# Fitting a helical minibinder to a DUF3237 family protein

How does a helix grip a surface made of strands and loops? On this DUF3237 family protein from Treponema bryantii, greasy side chains lie among charged groups and exposed stretches of backbone. A binder has to cover the greasy parts while compensating any polar groups it cuts off from water.

The target sequence: MEKLFEINVHITGFNQVKSPEMTVNFISFDGYCDTPFFKGTIIEGGVDTQKFETGKDGTLSARYILKGKDNKDKDTFIFIENNGICKPDGTVTTVPCIITDNEKLRPIFAGKLSGKVVGVDTPEHDRIIIEIYKD

The starting design, an 85-residue helical minibinder: SAEKERIHANALRRAMGILDGAKDGDLDELDEAADEAKSFLRDLKEEYEEKGDEEVVDGINHIKYLAKVEYYKLREQIKEREAAQ

The predicted pose of the binder on its target:
């Protein structure tokens, strides 16, 4: 399993709807990505939607668009949707789906992918790294 | 394994409990709780890194994300409470 890249994420908002049966969290974020093949930022609308029912596995769905340039300075958009199951013990398994308008980058994202969402040990309490791996 | 699930569940419970203990305080008290939860999770992660247990480390990393979401939630609640006073 090979790490393709990391997305540096900053939480910018939190909204919640609760019912007796379910809690839904909307976590807004921005951030950036700086790799040898692509440099860019998350545009308006990055959000992680989390759904929890008491006593059941939760679901996570992070959706965001990166806008930037590839290593040939070509304007590029990358859409990432990272869907996962969050177990009651706080662990997660996620499967990212990555779509891009840059045909040269599409092979990099082809095949089976996996993702990890990592809290970062910085003085700030709202910094996260999303790691994307290719199997 | 059941042992790894127990380690993760205990880590999640303790980190969230530390943060919950600051919910009725001010932003400074919340930041102190967040530092405490961060130190707890960091020390636990280091223990299992030394043991080479990648599965436990991966789970702790995600629990750290969940703690940051909880911190942000509590921060917004405290700001709303203080703005209403």
């Amino acid at each position: 399993m090979e790490k393709l890249f990391e997305i540096n994420v900053h939480i910018t908002g939190f909204n919640q709807v609760k019912s007796p049966e379910m809690t839904v969290n909307f976590i807004s974020f921005d951030g950036y990505c700086d790799t040898p093949f692509f440099k860019g930022t998350i545009i308006e609308g990055g959000v992680d939607t989390q759904k929890f029912e008491t006593g059941k596995d939760g679901t996570l769905s992070a959706r965001y668009i990166l806008k930037g340039k590839d290593n040939k300075d070509k304007d590029t958009f990358i859409f990432i949707e990272n869907n996962g199951i969050c177990k009651p013990d706080g662990t997660v398994t996620t499967v990212p789906c990555i779509i891009t308008d840059n045909e040269k980058l599409r092979p990099i994202f082809a095949g089976k992918l996996s993702g990890k969402v990592v809290g970062v040990d910085t003085p700030e309490h709202d910094r996260i790294i999303i790691e994307i791996y290719k199997d | 394994s059941a042992e790894k699930e127990r380690i993760h569940a205990n880590a999640l419970r303790r980190a969230m409990g530390i943060l919950d203990g600051a919910k009725d305080g001010d932003l400074d008290e919340l930041d102190e709780a967040a530092d405490e939860a961060k130190s707890f999770l960091r020390d636990l992660k280091e223990e299992y890194e030394e043991k080479g247990d990648e599965e436990v480390v991966d789970g702790i990393n995600h629990i750290k994300y969940l703690a940051k979401v909880e911190y942000y939630k509590l921060r917004e609640q405290i700001k709303e409470r203080e703005a209403a006073q």

Every structure here, like every gain, loss or tie, is a computational estimate rather than a measurement. Each mutant carries script-chosen substitutions in the incumbent, the best binder so far.

1. Y72V shrinks a helix 3 tyrosine that lies against target I11, T12, G13 and F14 and hydrogen-bonds to the T12 backbone. Basically, Y72V pushes predicted binding upward, and this mutant becomes the incumbent. Valine keeps target I11 and G13 and adds D126, while binder K68 gains a bond to the target's E124 backbone. A compact side chain may let the helix settle more comfortably.

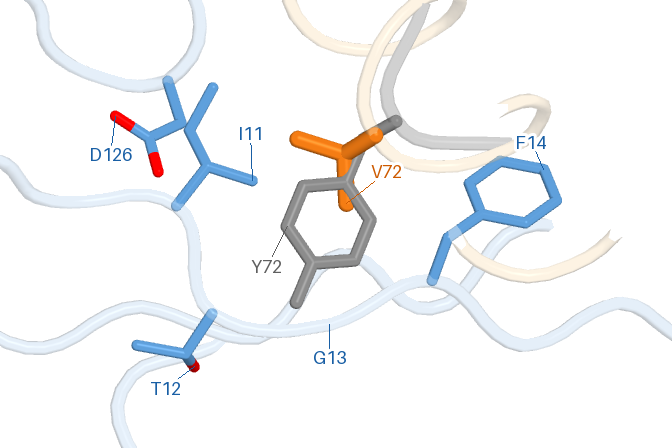
Y72V, with the old side chain gray, the new one orange, and target I11, T12, G13, F14 and D126 blue. Here and below, any dashes link polar atoms that lie close in one sampled model; the text counts only contacts that most of the models share.

2. A9R alters a helix 1 contact with target D89, and K38L replaces a helix 2 lysine that touches target D121 and bonds to the T122 backbone. Where both are made, computed affinity is preserved, so the incumbent stays. Arginine still meets D89, and leucine shifts to target H125, perhaps offsetting the lost bond.

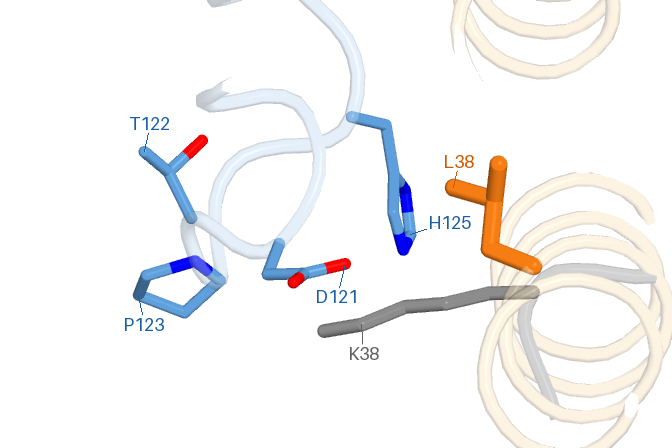
K38L beside target D121, T122, P123 and H125.

3. R42F and K45N remove positive charges from helix 2, where R42 grazes target D121 and K45 forms a salt bridge with it. This mutant versus the incumbent on predicted binding: a tie, and it is set aside. Neither new residue holds a lasting target contact, suggesting that this bridge contributes little.

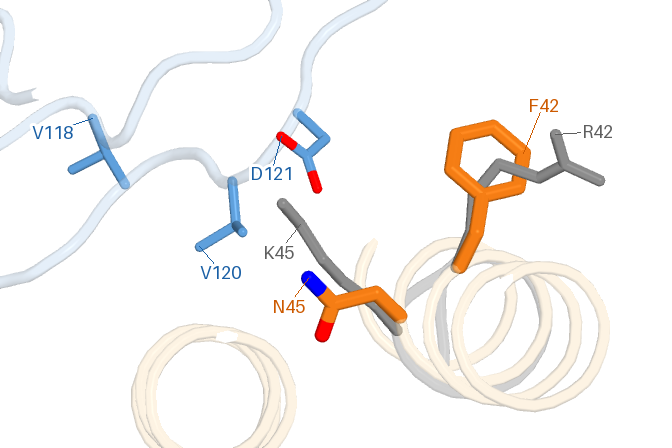
R42F and K45N near target V118, V120 and D121.

4. D35Y replaces a helix 2 hydrogen bond partner of target H125. K68M replaces a helix 3 lysine that bonds to the target backbone at V120, E124 and R127. Basically, the pair pushes modelled binding downward and is dropped. Tyrosine only brushes H125, while methionine nestles among target I11 and H125 through I128. Nonpolar contact probably cannot repay the lost hydrogen bonds, though either substitution could be responsible.

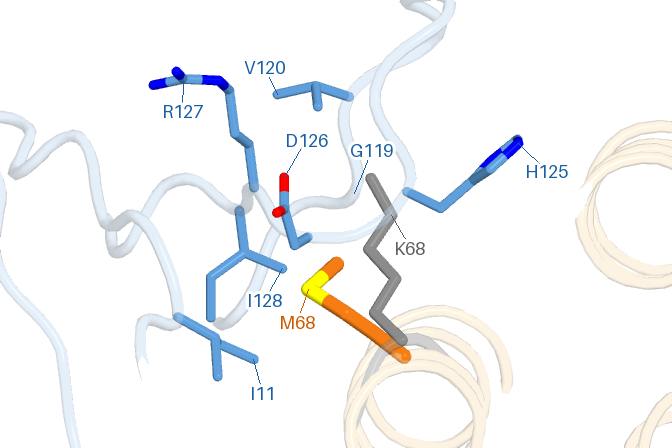
K68M among target I11, V120 and H125 through I128.

5. I63V and L66E change helix 3 residues that both rest on target G90. Where these are made, the binder's predicted affinity slips, and the incumbent stands. Valine loses steady contact, and glutamate hydrogen-bonds to target Q50. Uncovering G90 or bringing a charge into the interface may be the cost, but the substitutions are not tested separately.

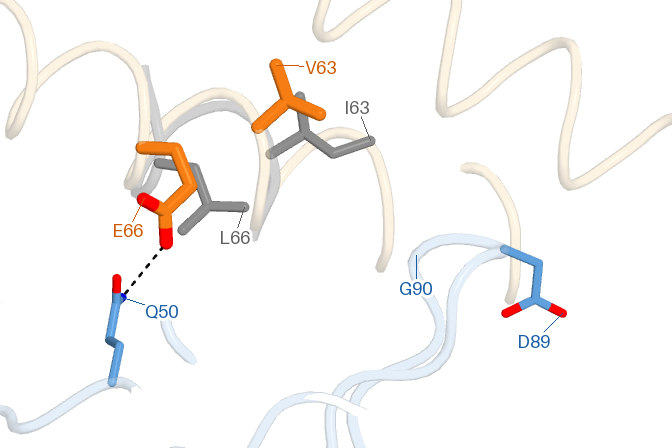
I63V and L66E near target Q50, D89 and G90.

6. A34H enlarges a helix 2 alanine touching target H125, while K68N shortens the lysine bonded to the target backbone. The pair versus the incumbent on computed binding: advantage to the incumbent. Histidine bonds to H125 as binder D35 loses its own bond there, and asparagine retains only the bond to target R127. Insufficient reach at position 68 is a plausible cause, although histidine may share the blame.

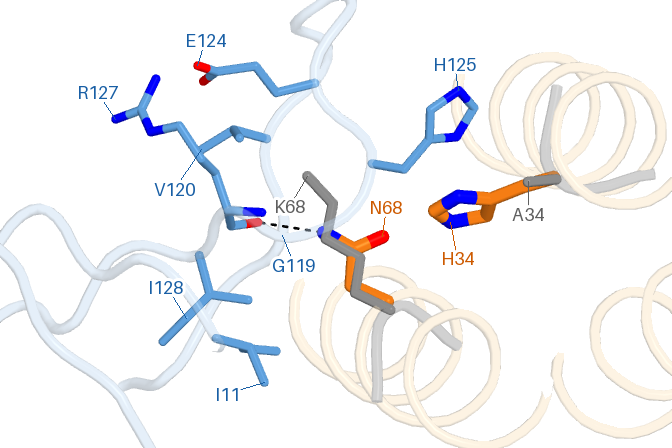
A34H and K68N with target V120, E124, H125 and R127.

7. Y65F removes the hydroxyl from a helix 3 tyrosine that contacts target I11 and I128 and hydrogen-bonds to D48. Basically, predicted binding goes nowhere, and tyrosine stays. Phenylalanine sits against target L60 and I128. The D48 bond appears dispensable, perhaps because water serves that aspartate equally well.

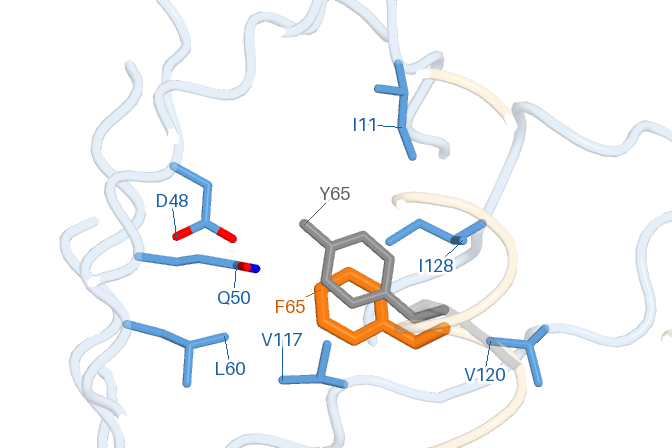
Y65F among target I11, D48, L60 and I128.

8. Y65G strips away the same side chain entirely, including the ring that meets target I11 and I128. With this substitution, modelled affinity is preserved, and the incumbent is unchanged. Glycine merely skims target V120 and I128, while binder H62 finds target V117 and the V92 backbone. The contacts do not readily explain why losing so large a residue is tolerated.

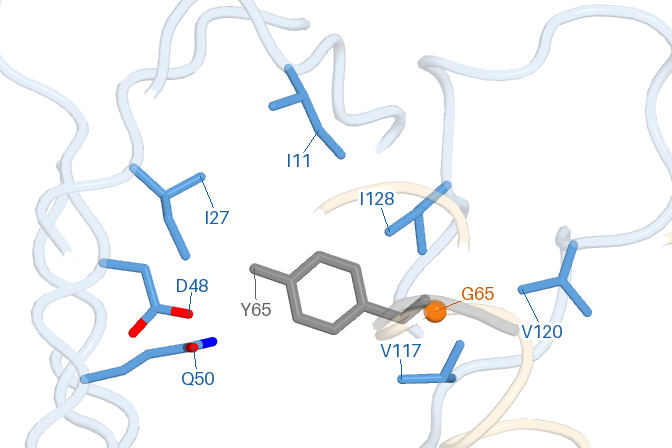
Y65G with target I11, D48, V117, V120 and I128.

9. D58Q neutralizes a helix 3 aspartate salt-bridged to target K116, and V72I enlarges the valine against target I11, G13 and D126. This mutant versus the incumbent on predicted binding: the incumbent wins. Glutamine only grazes target K116 and V117, while isoleucine keeps valine's neighbours. The lost bridge, crowding at position 72, or both could account for the decline.

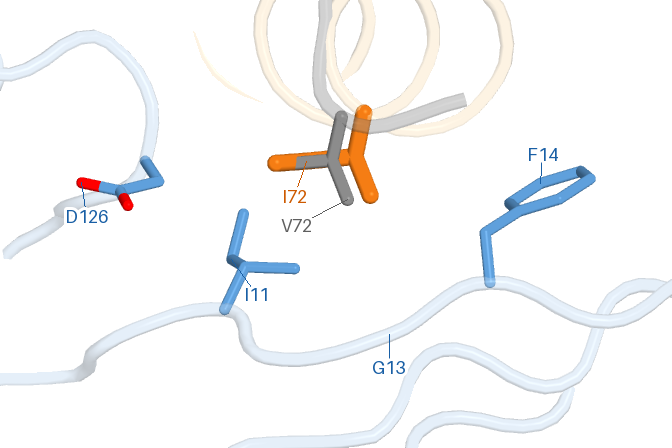
V72I against target I11, G13, F14 and D126.

10. K38E reverses the charge beside target D121 and T122, and D58S removes the aspartate paired with target K116. Basically, the two push computed binding neither up nor down, and neither is kept. Glutamate sits near the like-charged D121, and serine brushes target G90, T91 and V92. The bridge to K116 seems expendable, which casts suspicion on V72I in the previous mutant without proving the case.

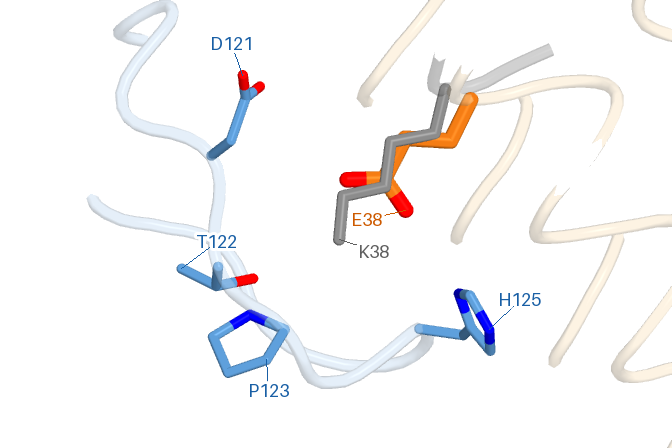
K38E beside target D121, T122, P123 and H125.

11. V72L lengthens the valine touching target I11, G13 and D126, moving its branch point outward. Where V72L is made, predicted affinity falls steeply, so valine stays. Leucine loses G13, and binder A34 and D35 both lose hold of target H125. Its shape probably disturbs how the helices sit. Size alone is an unlikely explanation, since the larger tyrosine seems to cost less.

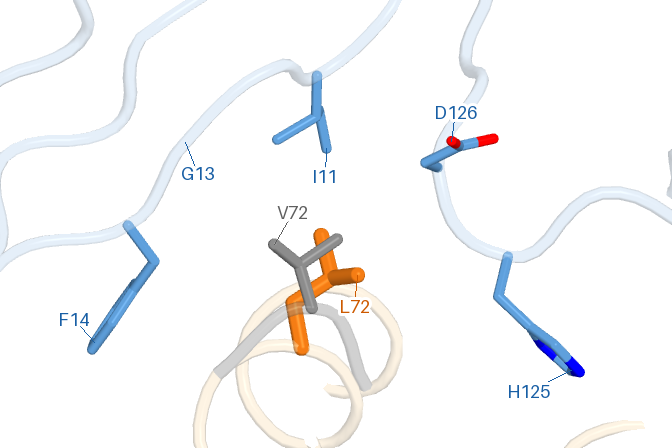
V72L with target I11, G13, F14, H125 and D126.

12. K64A trims a helix 3 lysine that touches target V120 and salt-bridges to D121. E76Q neutralizes a glutamate farther along that has no stable target contact. The pair versus the incumbent on modelled binding: advantage to the mutant, which becomes the new incumbent. Alanine retains V120, glutamine leans on target F14 and bonds to its backbone, and binder R42 now meets D121. The added grip on F14 may help, but neither substitution can claim the credit alone.

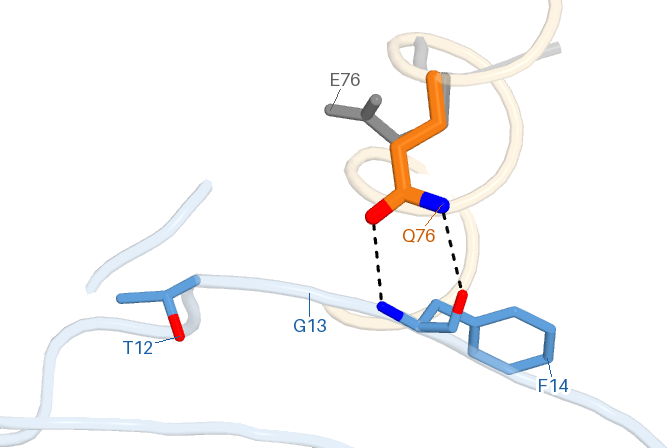
E76Q beside target T12, G13 and F14.

13. D31Q changes a helix 2 residue grazing target H125. K68L replaces the lysine that now bonds to target T122 as well as the V120, E124 and R127 backbone. Basically, the pair pushes predicted binding downward and is discarded. Glutamine bonds to target H125 and the P123 backbone, while leucine touches target I11, H125 and D126 without hydrogen bonding. Losing the lysine has now accompanied a decline with three different partners, which suggests that its bonds matter.

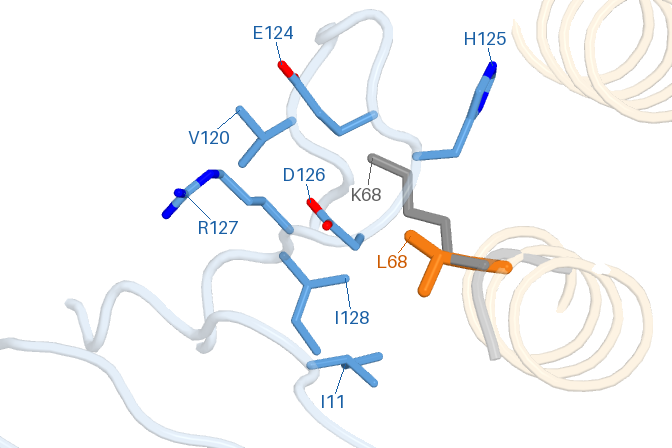
K68L among target I11, V120, E124, H125, D126 and R127.

14. H62D replaces a helix 3 histidine that touches target V92 and bonds to the G90 backbone. Where H62D is made, computed affinity holds level, and histidine stays. Aspartate contacts target T91 and V92 and bonds to the V92 backbone, apparently an even exchange.

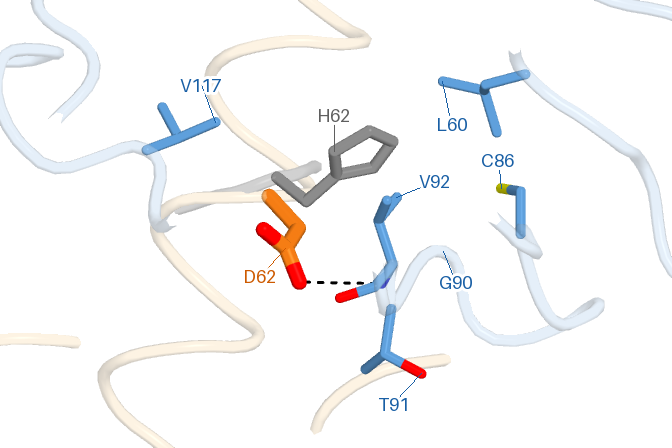
H62D near target G90, T91 and V92.

15. Q76L swaps out the glutamine that rests on target F14 and bonds to its backbone. Q76L versus the incumbent on predicted binding: a tie, so glutamine remains. Leucine lies against target G13 instead. Either that contact compensates, or the F14 bond is worth little.

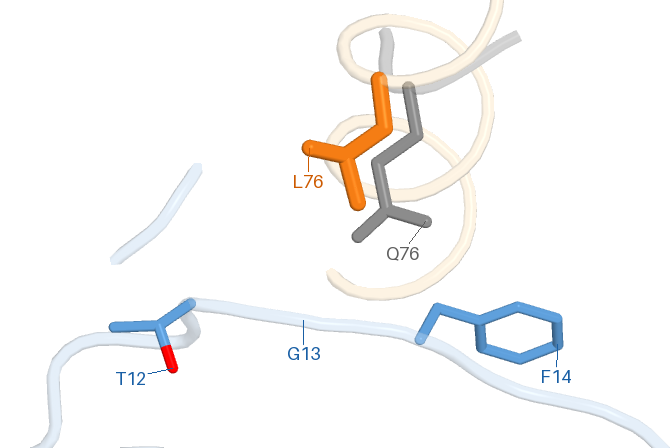
Q76L beside target T12, G13 and F14.

16. L66I changes the branching of the leucine covering target G90. Basically, modelled binding does not move, and leucine is retained. Isoleucine covers G90 too, suggesting that this spot is not fussy about shape.

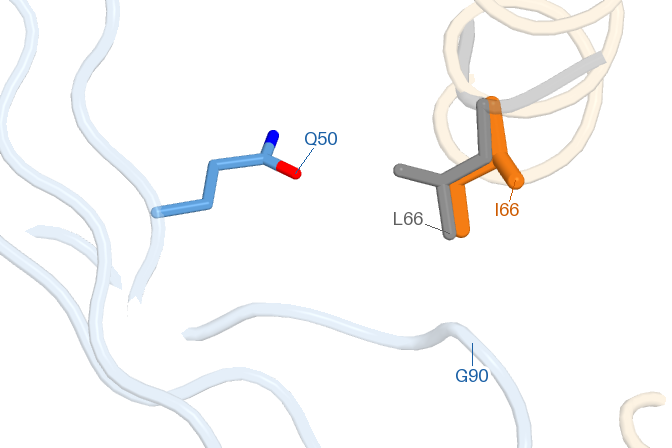
L66I near target Q50 and G90.

17. A9V enlarges the alanine against target D89, and L66M puts an unbranched chain in place of the leucine on target G90. Where both are made, predicted affinity is preserved, and the incumbent stays. Each new residue keeps its predecessor's partner, as might be expected of tolerant surface contacts.

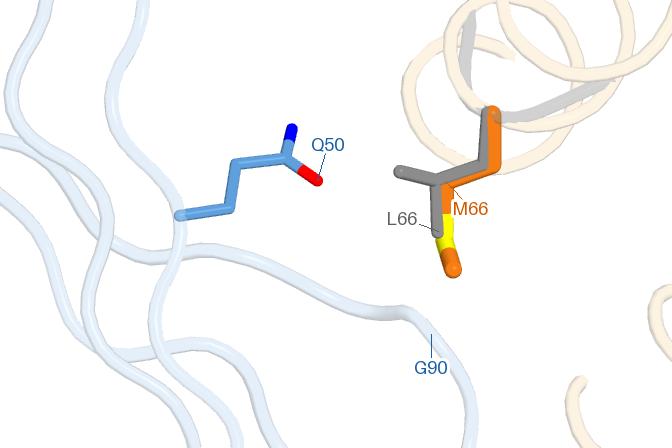
L66M near target Q50 and G90.

18. K68R exchanges the lysine bonded to target V120, T122, E124 and R127, while Q76R replaces the glutamine on target F14. The pair versus the incumbent on computed binding: a tie, and neither is adopted. Binder R68 keeps the lysine's bonds and adds the target's G119 backbone, while R76 keeps the F14 backbone bond. Another long, positive hydrogen bond donor seems able to do the job at position 68.

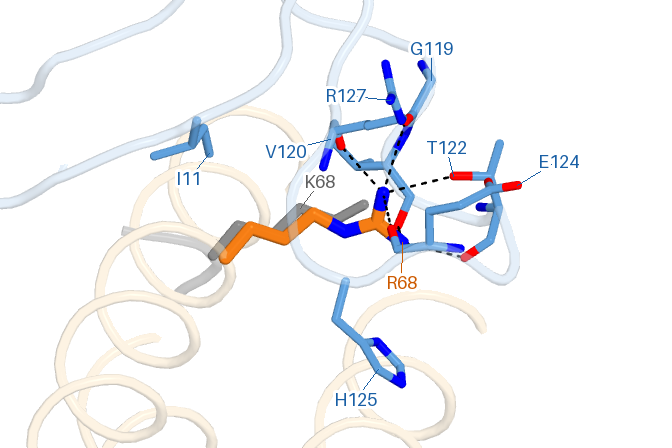
K68R among target G119, V120, T122, E124, H125 and R127.

The best design overall is mutant 12, which carries Y72V, K64A and E76Q. It is predicted to bind far better than the starting design, and its interface is modelled with confidence.

Its sequence: SAEKERIHANALRRAMGILDGAKDGDLDELDEAADEAKSFLRDLKEEYEEKGDEEVVDGINHIAYLAKVEYVKLRQQIKEREAAQ

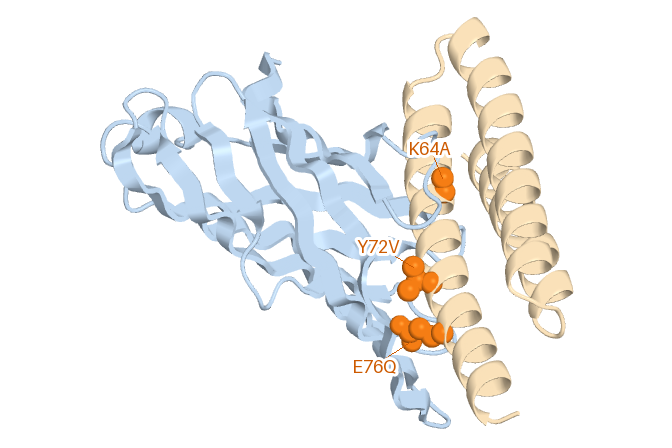
The final complex, with the target pale blue, the binder pale orange, and the Y72V, K64A and E76Q side chains as orange spheres.

So what does this target want? The predictions favor helix 3 lying along its strands, with helix 2 meeting the loop around target H125. Binder position 72 does best with a compact valine against target I11 and G13. Tyrosine is poorer there, leucine much poorer, and isoleucine suspect. Position 68 appears to need lysine or arginine to reach the target backbone from V120 to R127. Mutants with methionine, leucine or asparagine there all fare worse, though each carries a second substitution.

The predictions also favor binder A64 and Q76 as a pair, with some latitude at 76, and nonpolar cover over target G90 from binder positions 63 and 66, where the valine and glutamate combination is best avoided. Binder positions 9, 38, 42, 45, 62 and 65 tolerate the substitutions tried, even when a salt bridge or an entire ring disappears. In these models, the fit at position 72 and the backbone hydrogen bonds from position 68 are the features most worth protecting.